Student: Which surface of the target does this minibinder cover? The target is a bacterial polymerase beta nucleotidyltransferase domain-containing protein.

Target: MENKYINKLKEYILDFLENEEVKVFLFGSRAKGDNAPTSDVDIGLLPHKNGTFDRSKVSLLKEKIEDLNIPYKVEIVTFDETSNDFKKFAMKDIVIWKN

Starting binder: SLREEAKRSILYLRANIDKIKNSNLRAEVRVLLNAVVEMVKKMDPKNEGDEKGATYEVYLIAKAAAEGASDEEFKKRISILARYLYEISTN

Modelled complex:
């Protein structure tokens, strides 16, 4: 993860979710390494099974990211609300940002 | 043909993906389309080889996305794609 905008996004998200029990990871083409330079940034959120996670923070995070001037479309995906088949497929090639 | 319907559905979904309001579904469709684009090269009549196991995995994603879509046109297009992927994964 060498792109200054991706690093800025990562640092912001990890700080924003610091006290939440949620796995945060990059997925999609950027995680696989087959992305175009302008590809979307796909961020997965997976709450810990027995943890606490304030879900109202998800919509707030999306709003705050718009203020960061990231020159790519940023998608925040709540993986616990996606199909099991999607989770299995998409999580083959992830870059973990926060456990 | 189902193959031609699938091609038109891919084009429709790519052109209209930003109209999907649910961010989880939008991401699911984008992942689906990227996977299918890789397979479309192999659906060309000149390339008659196939990779049925990988295609079945993508079919399962398409099936789930179609079930989760509330917009009737998106559901129709994703379902056509799922049907095609199922056929090539099993035949």
């Amino acid at each position: 993860m060498e792109n200054k905008y991706i690093n800025k996004l990562k640092e912001y998200i990890l700080d924003f979710l610091e006290n939440e029990e949620v796995k945060v990871f990059l997925f999609g083409s950027r995680a696989k390494g087959d992305n175009a330079p302008t590809s979307d940034v796909d961020i997965g959120l997976l709450p810990h099974k027995n943890g606490t996670f304030d879900r109202s923070k998800v919509s707030l995070l999306k709003e705050k990211i718009e203020d960061l001037n990231i020159p790519y479309k940023v998608e925040i995906v709540t993986f616990d609300e996606t199909s099991n088949d999607f989770k299995k497929f998409a999580m083959k090639d992830i870059v973990i940002w926060k456990n | 043909s189902l193959r031609e319907e699938a091609k038109r559905s891919i084009l429709y979904l790519r052109a209209n993906i930003d109209k999907i309001k649910n961010s989880n579904l939008r991401a699911e469709v984008r992942v689906l389309l990227n996977a299918v684009v890789e397979m479309v090269k192999k659906m060309d009549p000149k390339n008659e080889g196939d990779e049925k196991g990988a295609t079945y995995e993508v079919y399962l994603i398409a099936k789930a996305a179609a079930e989760g879509a509330s917009d009737e046109e998106f559901k129709k297009r994703i379902s056509i794609l799922a049907r095609y992927l199922y056929e090539i994964s099993t035949n």

Tutor: It covers strands, loops and helices bearing charged, polar and aromatic side chains. All structures and outcomes here are computed predictions, untested by experiment. Mutations are always in the binder, and the partners a binder residue contacts belong to the target. Each variant is compared with the parent sequence, the best design so far.

Student: Binder Ser23 hydrogen-bonds to target Lys62, and binder Leu60 rests against Asp85. How would you classify p.Ser23Asp + p.Leu60Arg?

Tutor: Neutral for predicted affinity, so the parent stays. Asp23 forms a salt bridge with Lys62, and Arg60 with Asp85, but repulsion between Asp23 and target Glu75 may offset the gain.

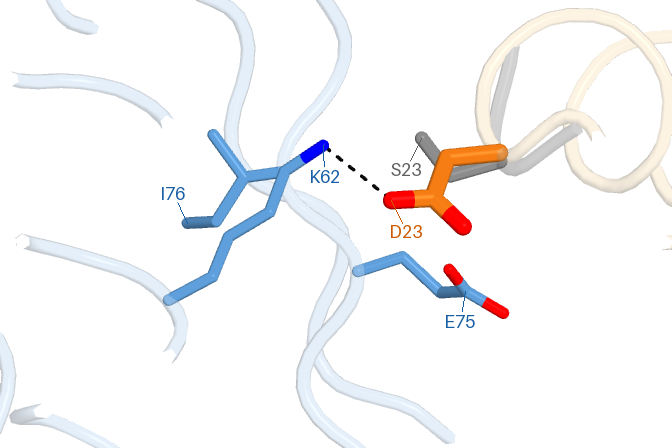
p.Ser23Asp, with the old side chain gray, the new one orange, and target Lys62, Glu75 and Ile76 blue. Only one of the repeated predictions is pictured each time, with dashes for its possible hydrogen bonds; the description keeps to bonds found in a majority of the models.

Student: Asn24 hydrogen-bonds to target Thr78, backbone included, and touches Thr82. How does p.Asn24Gln fare?

Tutor: It is predicted to fare far worse. Gln24 reaches Val77 and still bonds to Thr78, but loses the backbone bond and Thr82. The longer amide probably fits this pose poorly.

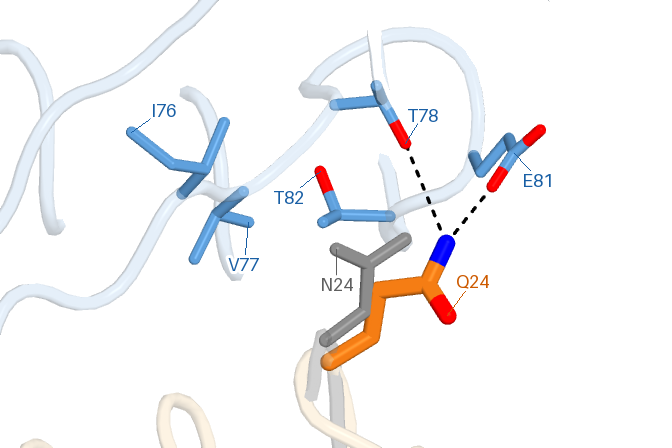
p.Asn24Gln beside target Val77, Thr78 and Thr82.

Student: Leu32 has no steady target contact. True or false: p.Leu32Ser would favor binding.

Tutor: False; it is predicted to disfavor binding greatly. Ser32 also lacks a steady partner, so the contacts don't explain the drop.

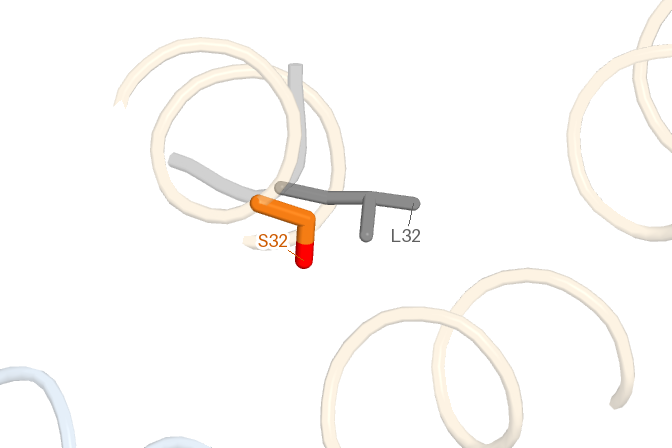
p.Leu32Ser, with no target residue near enough to draw.

Student: Arg30 forms salt bridges with target Asp40 and Asp42, while Ile61 lies against Asp85, Phe86 and Phe89. Does p.Arg30Ile + p.Ile61Val sacrifice binding strength?

Tutor: Yes, predicted strength falls sharply, and no reliable pose emerges. Removing the charge or trimming the hydrophobic contact could be responsible.

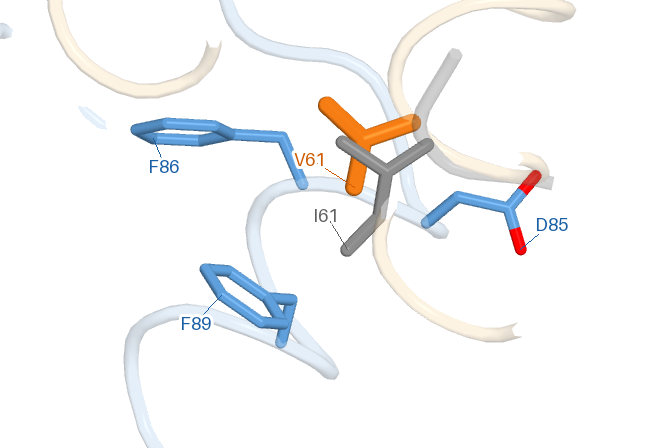
p.Ile61Val beside target Asp85, Phe86 and Phe89.

Student: Classify p.Ser23Pro + p.Arg30Glu + p.Ile61Glu, which changes those same two residues and the serine bonded to target Lys62.

Tutor: Strongly affinity-reducing in the prediction, with the binder's placement uncertain. Glutamates would face target aspartates, and proline lacks serine's hydroxyl, but these effects can't be separated.

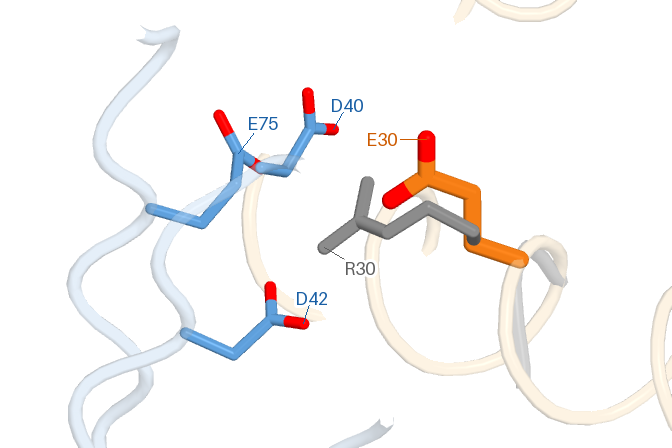
p.Arg30Glu laid onto the parent's pose, near target Asp40, Asp42 and Glu75.

Student: Asn24 contacts target Thr78 and Thr82, Glu28 leans on Phe86, and Val58 grazes Phe89. How does p.Asn24Gln + p.Glu28Met + p.Val58Ile fare?

Tutor: It fares better in the prediction and becomes the parent sequence. The pose shifts: Met28 nestles against Val77, Thr82 and Phe86, Gln24 touches Val77 and makes both Thr78 bonds, and Ile58 has no steady partner. Methionine plausibly suits this greasy patch, and the shift may accommodate the glutamine that does poorly alone, though no single mutation can take the credit.

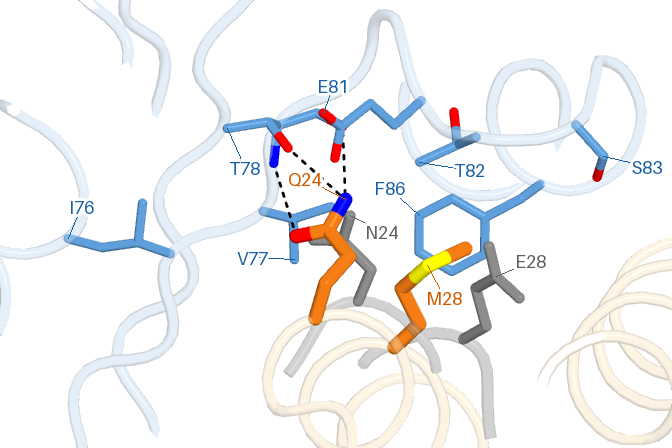
p.Asn24Gln + p.Glu28Met beside target Val77, Thr78, Thr82 and Phe86.

Student: Neither Tyr12 nor Asp18 steadily contacts the target in this parent. True or false: p.Tyr12Phe + p.Asp18Gln would favor binding.

Tutor: True, as modelled, and both carry forward. Neither new residue has a steady partner, so the effect seems indirect. Binder Gln24 gains a hydrogen bond to Glu81, and binder Arg30 trades Glu75 for Asp40 while leaving the like-charged Lys73.

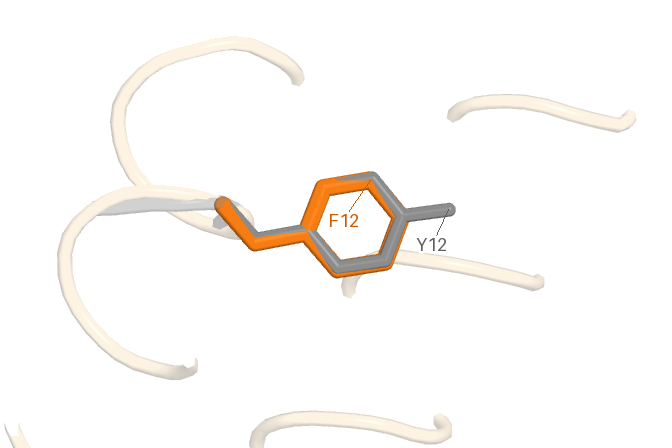
p.Tyr12Phe, with the old binder laid onto the new pose and no target residue close enough to draw.

Student: Leu32 now sits against target Phe86 and Phe89. Does p.Leu32Ser sacrifice binding strength here?

Tutor: No, predicted strength improves, making this the parent sequence. Ser32 only brushes those rings, while binder Val31 and Ala82 gain contact with Phe89. A smaller residue may let its neighbors settle closer. The same mutation hurts the starting design, so its value depends on context.

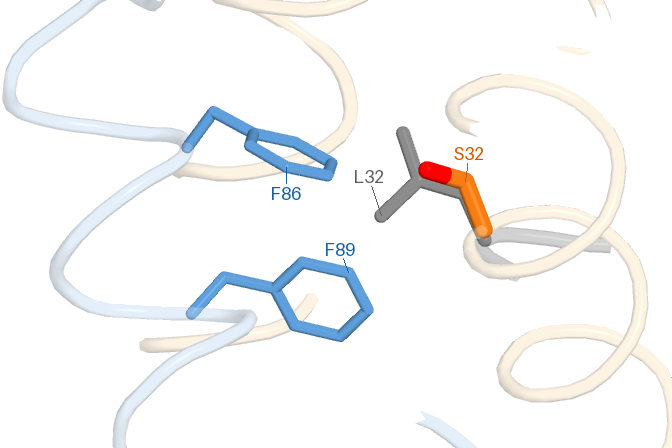
p.Leu32Ser beside target Phe86 and Phe89.

Student: Gln24 bonds to target Thr78 and Glu81, Ser32 skims the phenylalanines, and Ser89 touches Lys92. Classify p.Gln24Lys + p.Ser32Asp + p.Ser89Ile.

Tutor: Computed to be strongly affinity-reducing, without a dependable pose. Lysine cannot accept hydrogen bonds as an amide does, and aspartate is costly to bury beside aromatic rings; either might contribute.

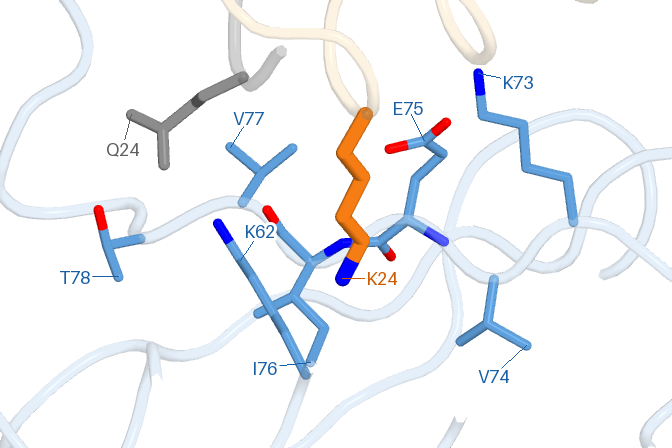
p.Gln24Lys laid onto the parent's pose, near target Glu75, Val77 and Thr78.

Student: Besides making those bonds, Gln24 touches target Val77. How does p.Gln24Phe fare?

Tutor: Far worse, by prediction. Phe24 lies against Val77 and Glu81, but the hydrogen bonds vanish, suggesting that bulk cannot replace them.

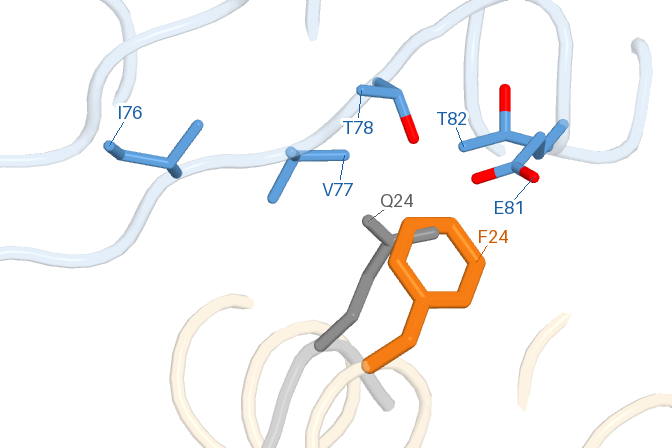
p.Gln24Phe beside target Val77, Thr78 and Glu81.

Student: Met28 contacts target Val77, Thr82 and Phe86. True or false: p.Met28Asn would favor binding.

Tutor: False; it is expected to disfavor binding heavily, and its pose is uncertain. A short polar amide probably covers this patch poorly.

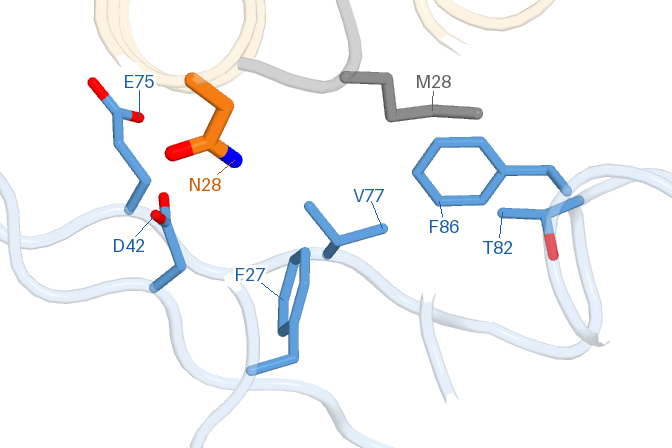
p.Met28Asn laid onto the parent's pose, near target Val77, Thr82 and Phe86.

Student: Does p.Met28Glu, restoring the original residue at that patch, sacrifice binding strength?

Tutor: Yes, much predicted strength is lost, with no trustworthy placement. Glutamate approaches methionine's length, so its charge is the likelier problem.

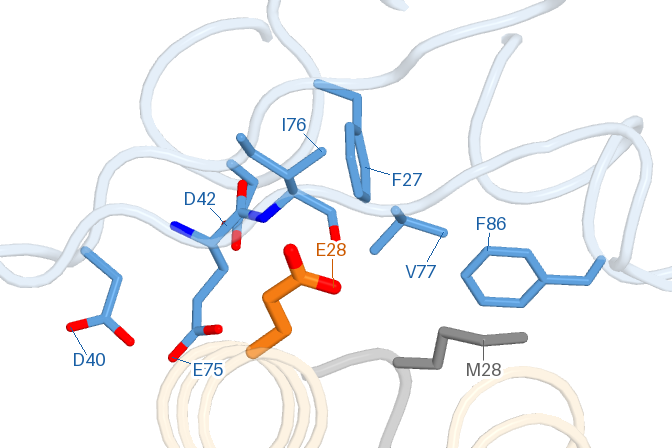
p.Met28Glu laid onto the parent's pose, near target Glu75, Val77 and Phe86.

Student: Arg30 pairs with target Asp40 and Asp42, Glu38 sits near the like-charged Asp34, and Tyr86 touches Lys88, Phe89 and Lys92. Classify p.Arg30Ile + p.Glu38Val + p.Tyr86Met.

Tutor: Strongly affinity-reducing, as modelled. Ile30 touches Glu75, Val38 grazes Asp34, and Met86 keeps Phe89 and Lys92 but loses Lys88. The missing salt bridges and packing may outweigh any relief from repulsion.

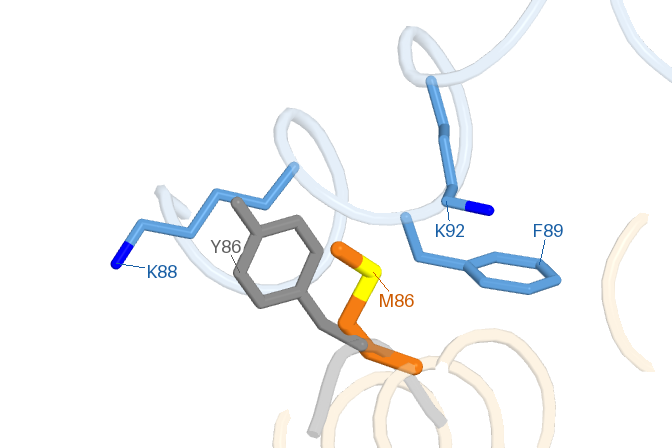
p.Tyr86Met beside target Lys88, Phe89 and Lys92.

Student: With Arg30 bridging those aspartates and Ser89 against target Lys92, how does p.Arg30Lys + p.Ser89Phe fare?

Tutor: It is computed to fare far worse. Lys30 pairs with Asp40 and Glu75 but misses Asp42, and the new phenylalanine hardly reaches Lys92. Arginine's broad, forked tip may span the aspartates better, though the second mutation clouds that inference.

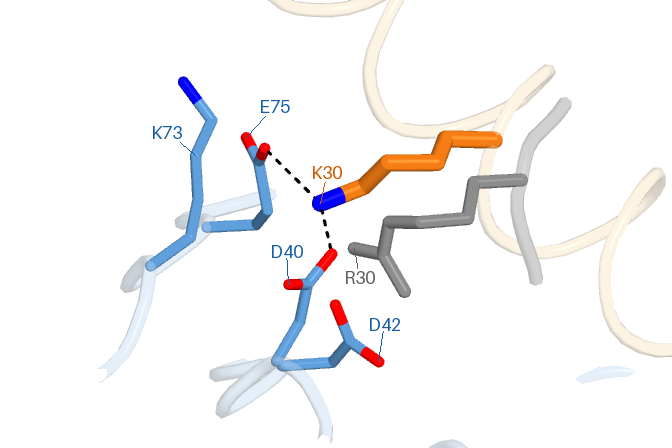
p.Arg30Lys beside target Asp40, Asp42 and Glu75.

Student: True or false: p.Met28Ala, shortening the side chain against target Val77, Thr82 and Phe86, would favor binding.

Tutor: False; predicted binding is far weaker. The pose shifts, and Ala28 retains only a glancing contact with Phe86. Apparently this position needs reach as well as nonpolar character.

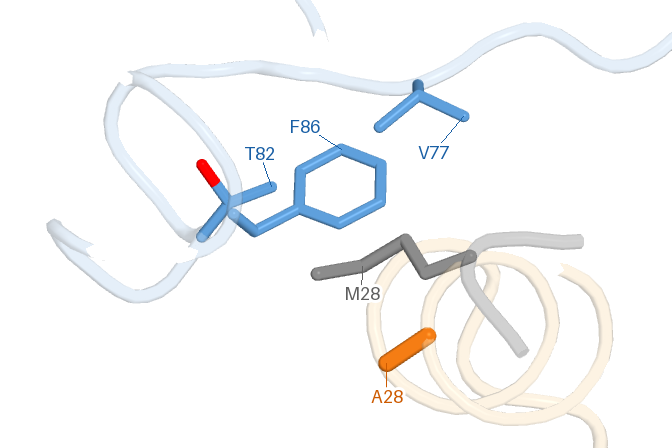
p.Met28Ala beside target Val77, Thr82 and Phe86.

Student: Ala15 has no steady partner, Met28 covers that same patch, and Ser32 brushes target Phe86 and Phe89. Does p.Ala15Lys + p.Met28Glu + p.Ser32Leu sacrifice binding strength?

Tutor: Yes, the predicted loss is large. In a shifted pose, Glu28 keeps only Phe86, while Lys15 and Leu32 make no lasting contact. Glutamate at 28 is damaging alone, so it may suffice to explain this.

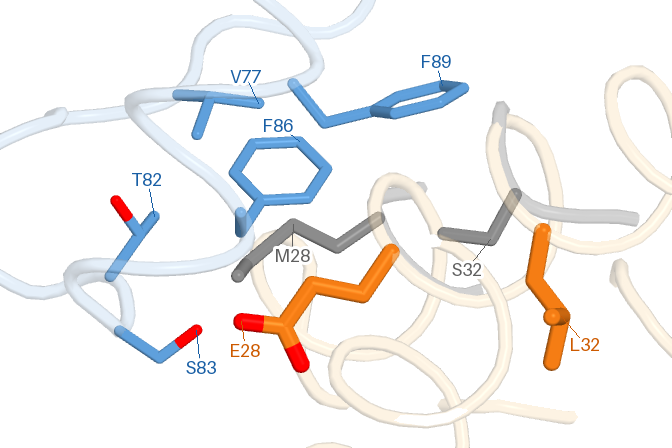
p.Met28Glu + p.Ser32Leu beside target Val77, Phe86 and Phe89.

Student: Arg30 holds target Asp40 and Asp42, and Ala82 fits against Asp85, Phe86 and Phe89. Classify p.Arg30Ala + p.Ala82Gly.

Tutor: It is expected to reduce affinity greatly. Ala30 just grazes Glu75, and Gly82 scarcely meets Asp85 and Phe89. Both the lost salt bridges and the looser packing could matter.

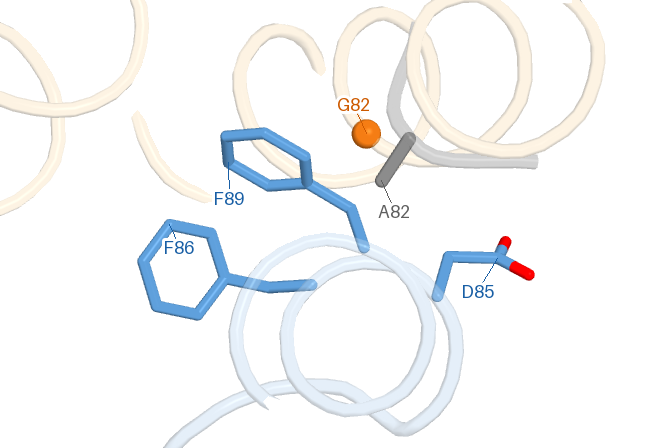
p.Ala82Gly beside target Asp85, Phe86 and Phe89.

Student: Ala35 rests on target Phe89. How does p.Arg30Leu + p.Ala35Tyr fare, again replacing the arginine at the aspartates?

Tutor: Far worse in the prediction, with no convincing pose. Leucine cannot form salt bridges, and tyrosine may crowd target Phe89.

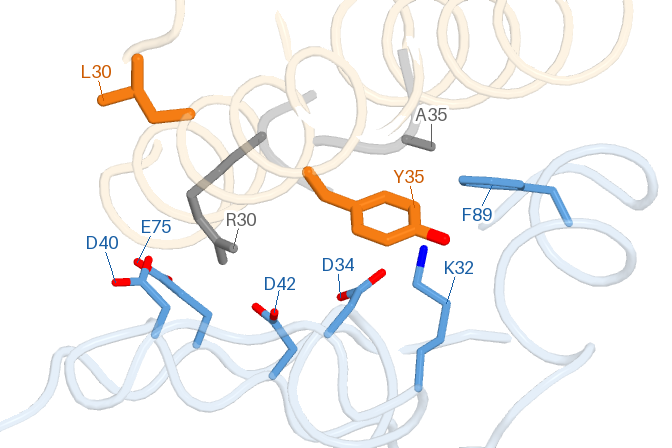
p.Arg30Leu + p.Ala35Tyr laid onto the parent's pose, near target Asp40, Asp42 and Phe89.

Student: Ala27 touches target Glu75, and Ser89 touches Lys92. True or false: p.Ala27Ile + p.Ser89Asn would favor binding.

Tutor: False; predicted binding is about unchanged, so the parent stays. Asn89 keeps Lys92, and Ile27 keeps Glu75 and adds Val77. Binder Met28 loses Val77, however, so one contact may simply replace another.

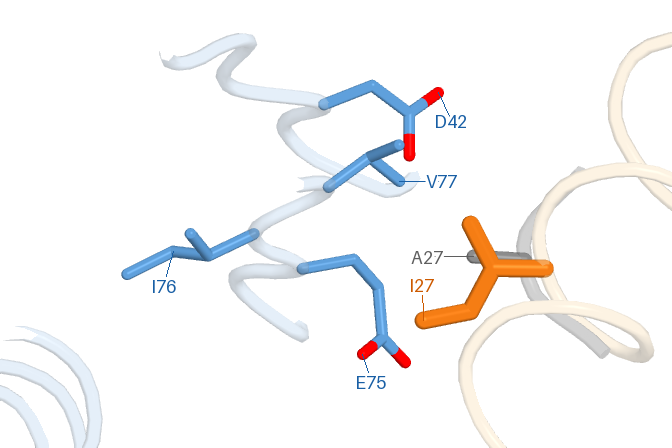
p.Ala27Ile beside target Glu75 and Val77.

Student: Which design is best overall?

Tutor: The one carrying p.Tyr12Phe + p.Asp18Gln + p.Asn24Gln + p.Glu28Met + p.Leu32Ser + p.Val58Ile, which is predicted to be far better than the start.

Final binder: SLREEAKRSILFLRANIQKIKNSQLRAMVRVSLNAVVEMVKKMDPKNEGDEKGATYEIYLIAKAAAEGASDEEFKKRISILARYLYEISTN

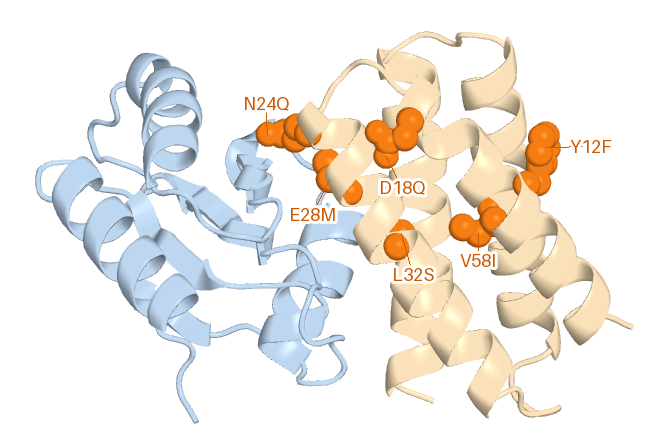
The final complex, with the target pale blue, the binder pale orange, and side chains that differ from the start as orange spheres.

Student: What does this target want from a binder?

Tutor: The predictions favor three anchors on the binder's second helix. In the final pose, Gln24 supplies an amide for target Thr78 and Glu81. Met28 lays a long nonpolar chain across target Val77, Thr82 and Phe86. Arg30 bridges target Asp40 and Asp42, although it is never mutated alone.

Around target Phe86 and Phe89, they favor compact binder residues such as Val31, Ala35 and Ala82, with Ser32 helping only in the later context. The binder's fourth helix extends the interface, with Tyr86 against target Lys88, Phe89 and Lys92.

They argue against short, polar or charged residues at binder position 28, against giving up the hydrogen bonds at 24 and, less conclusively, against replacing the arginine at 30, even with lysine.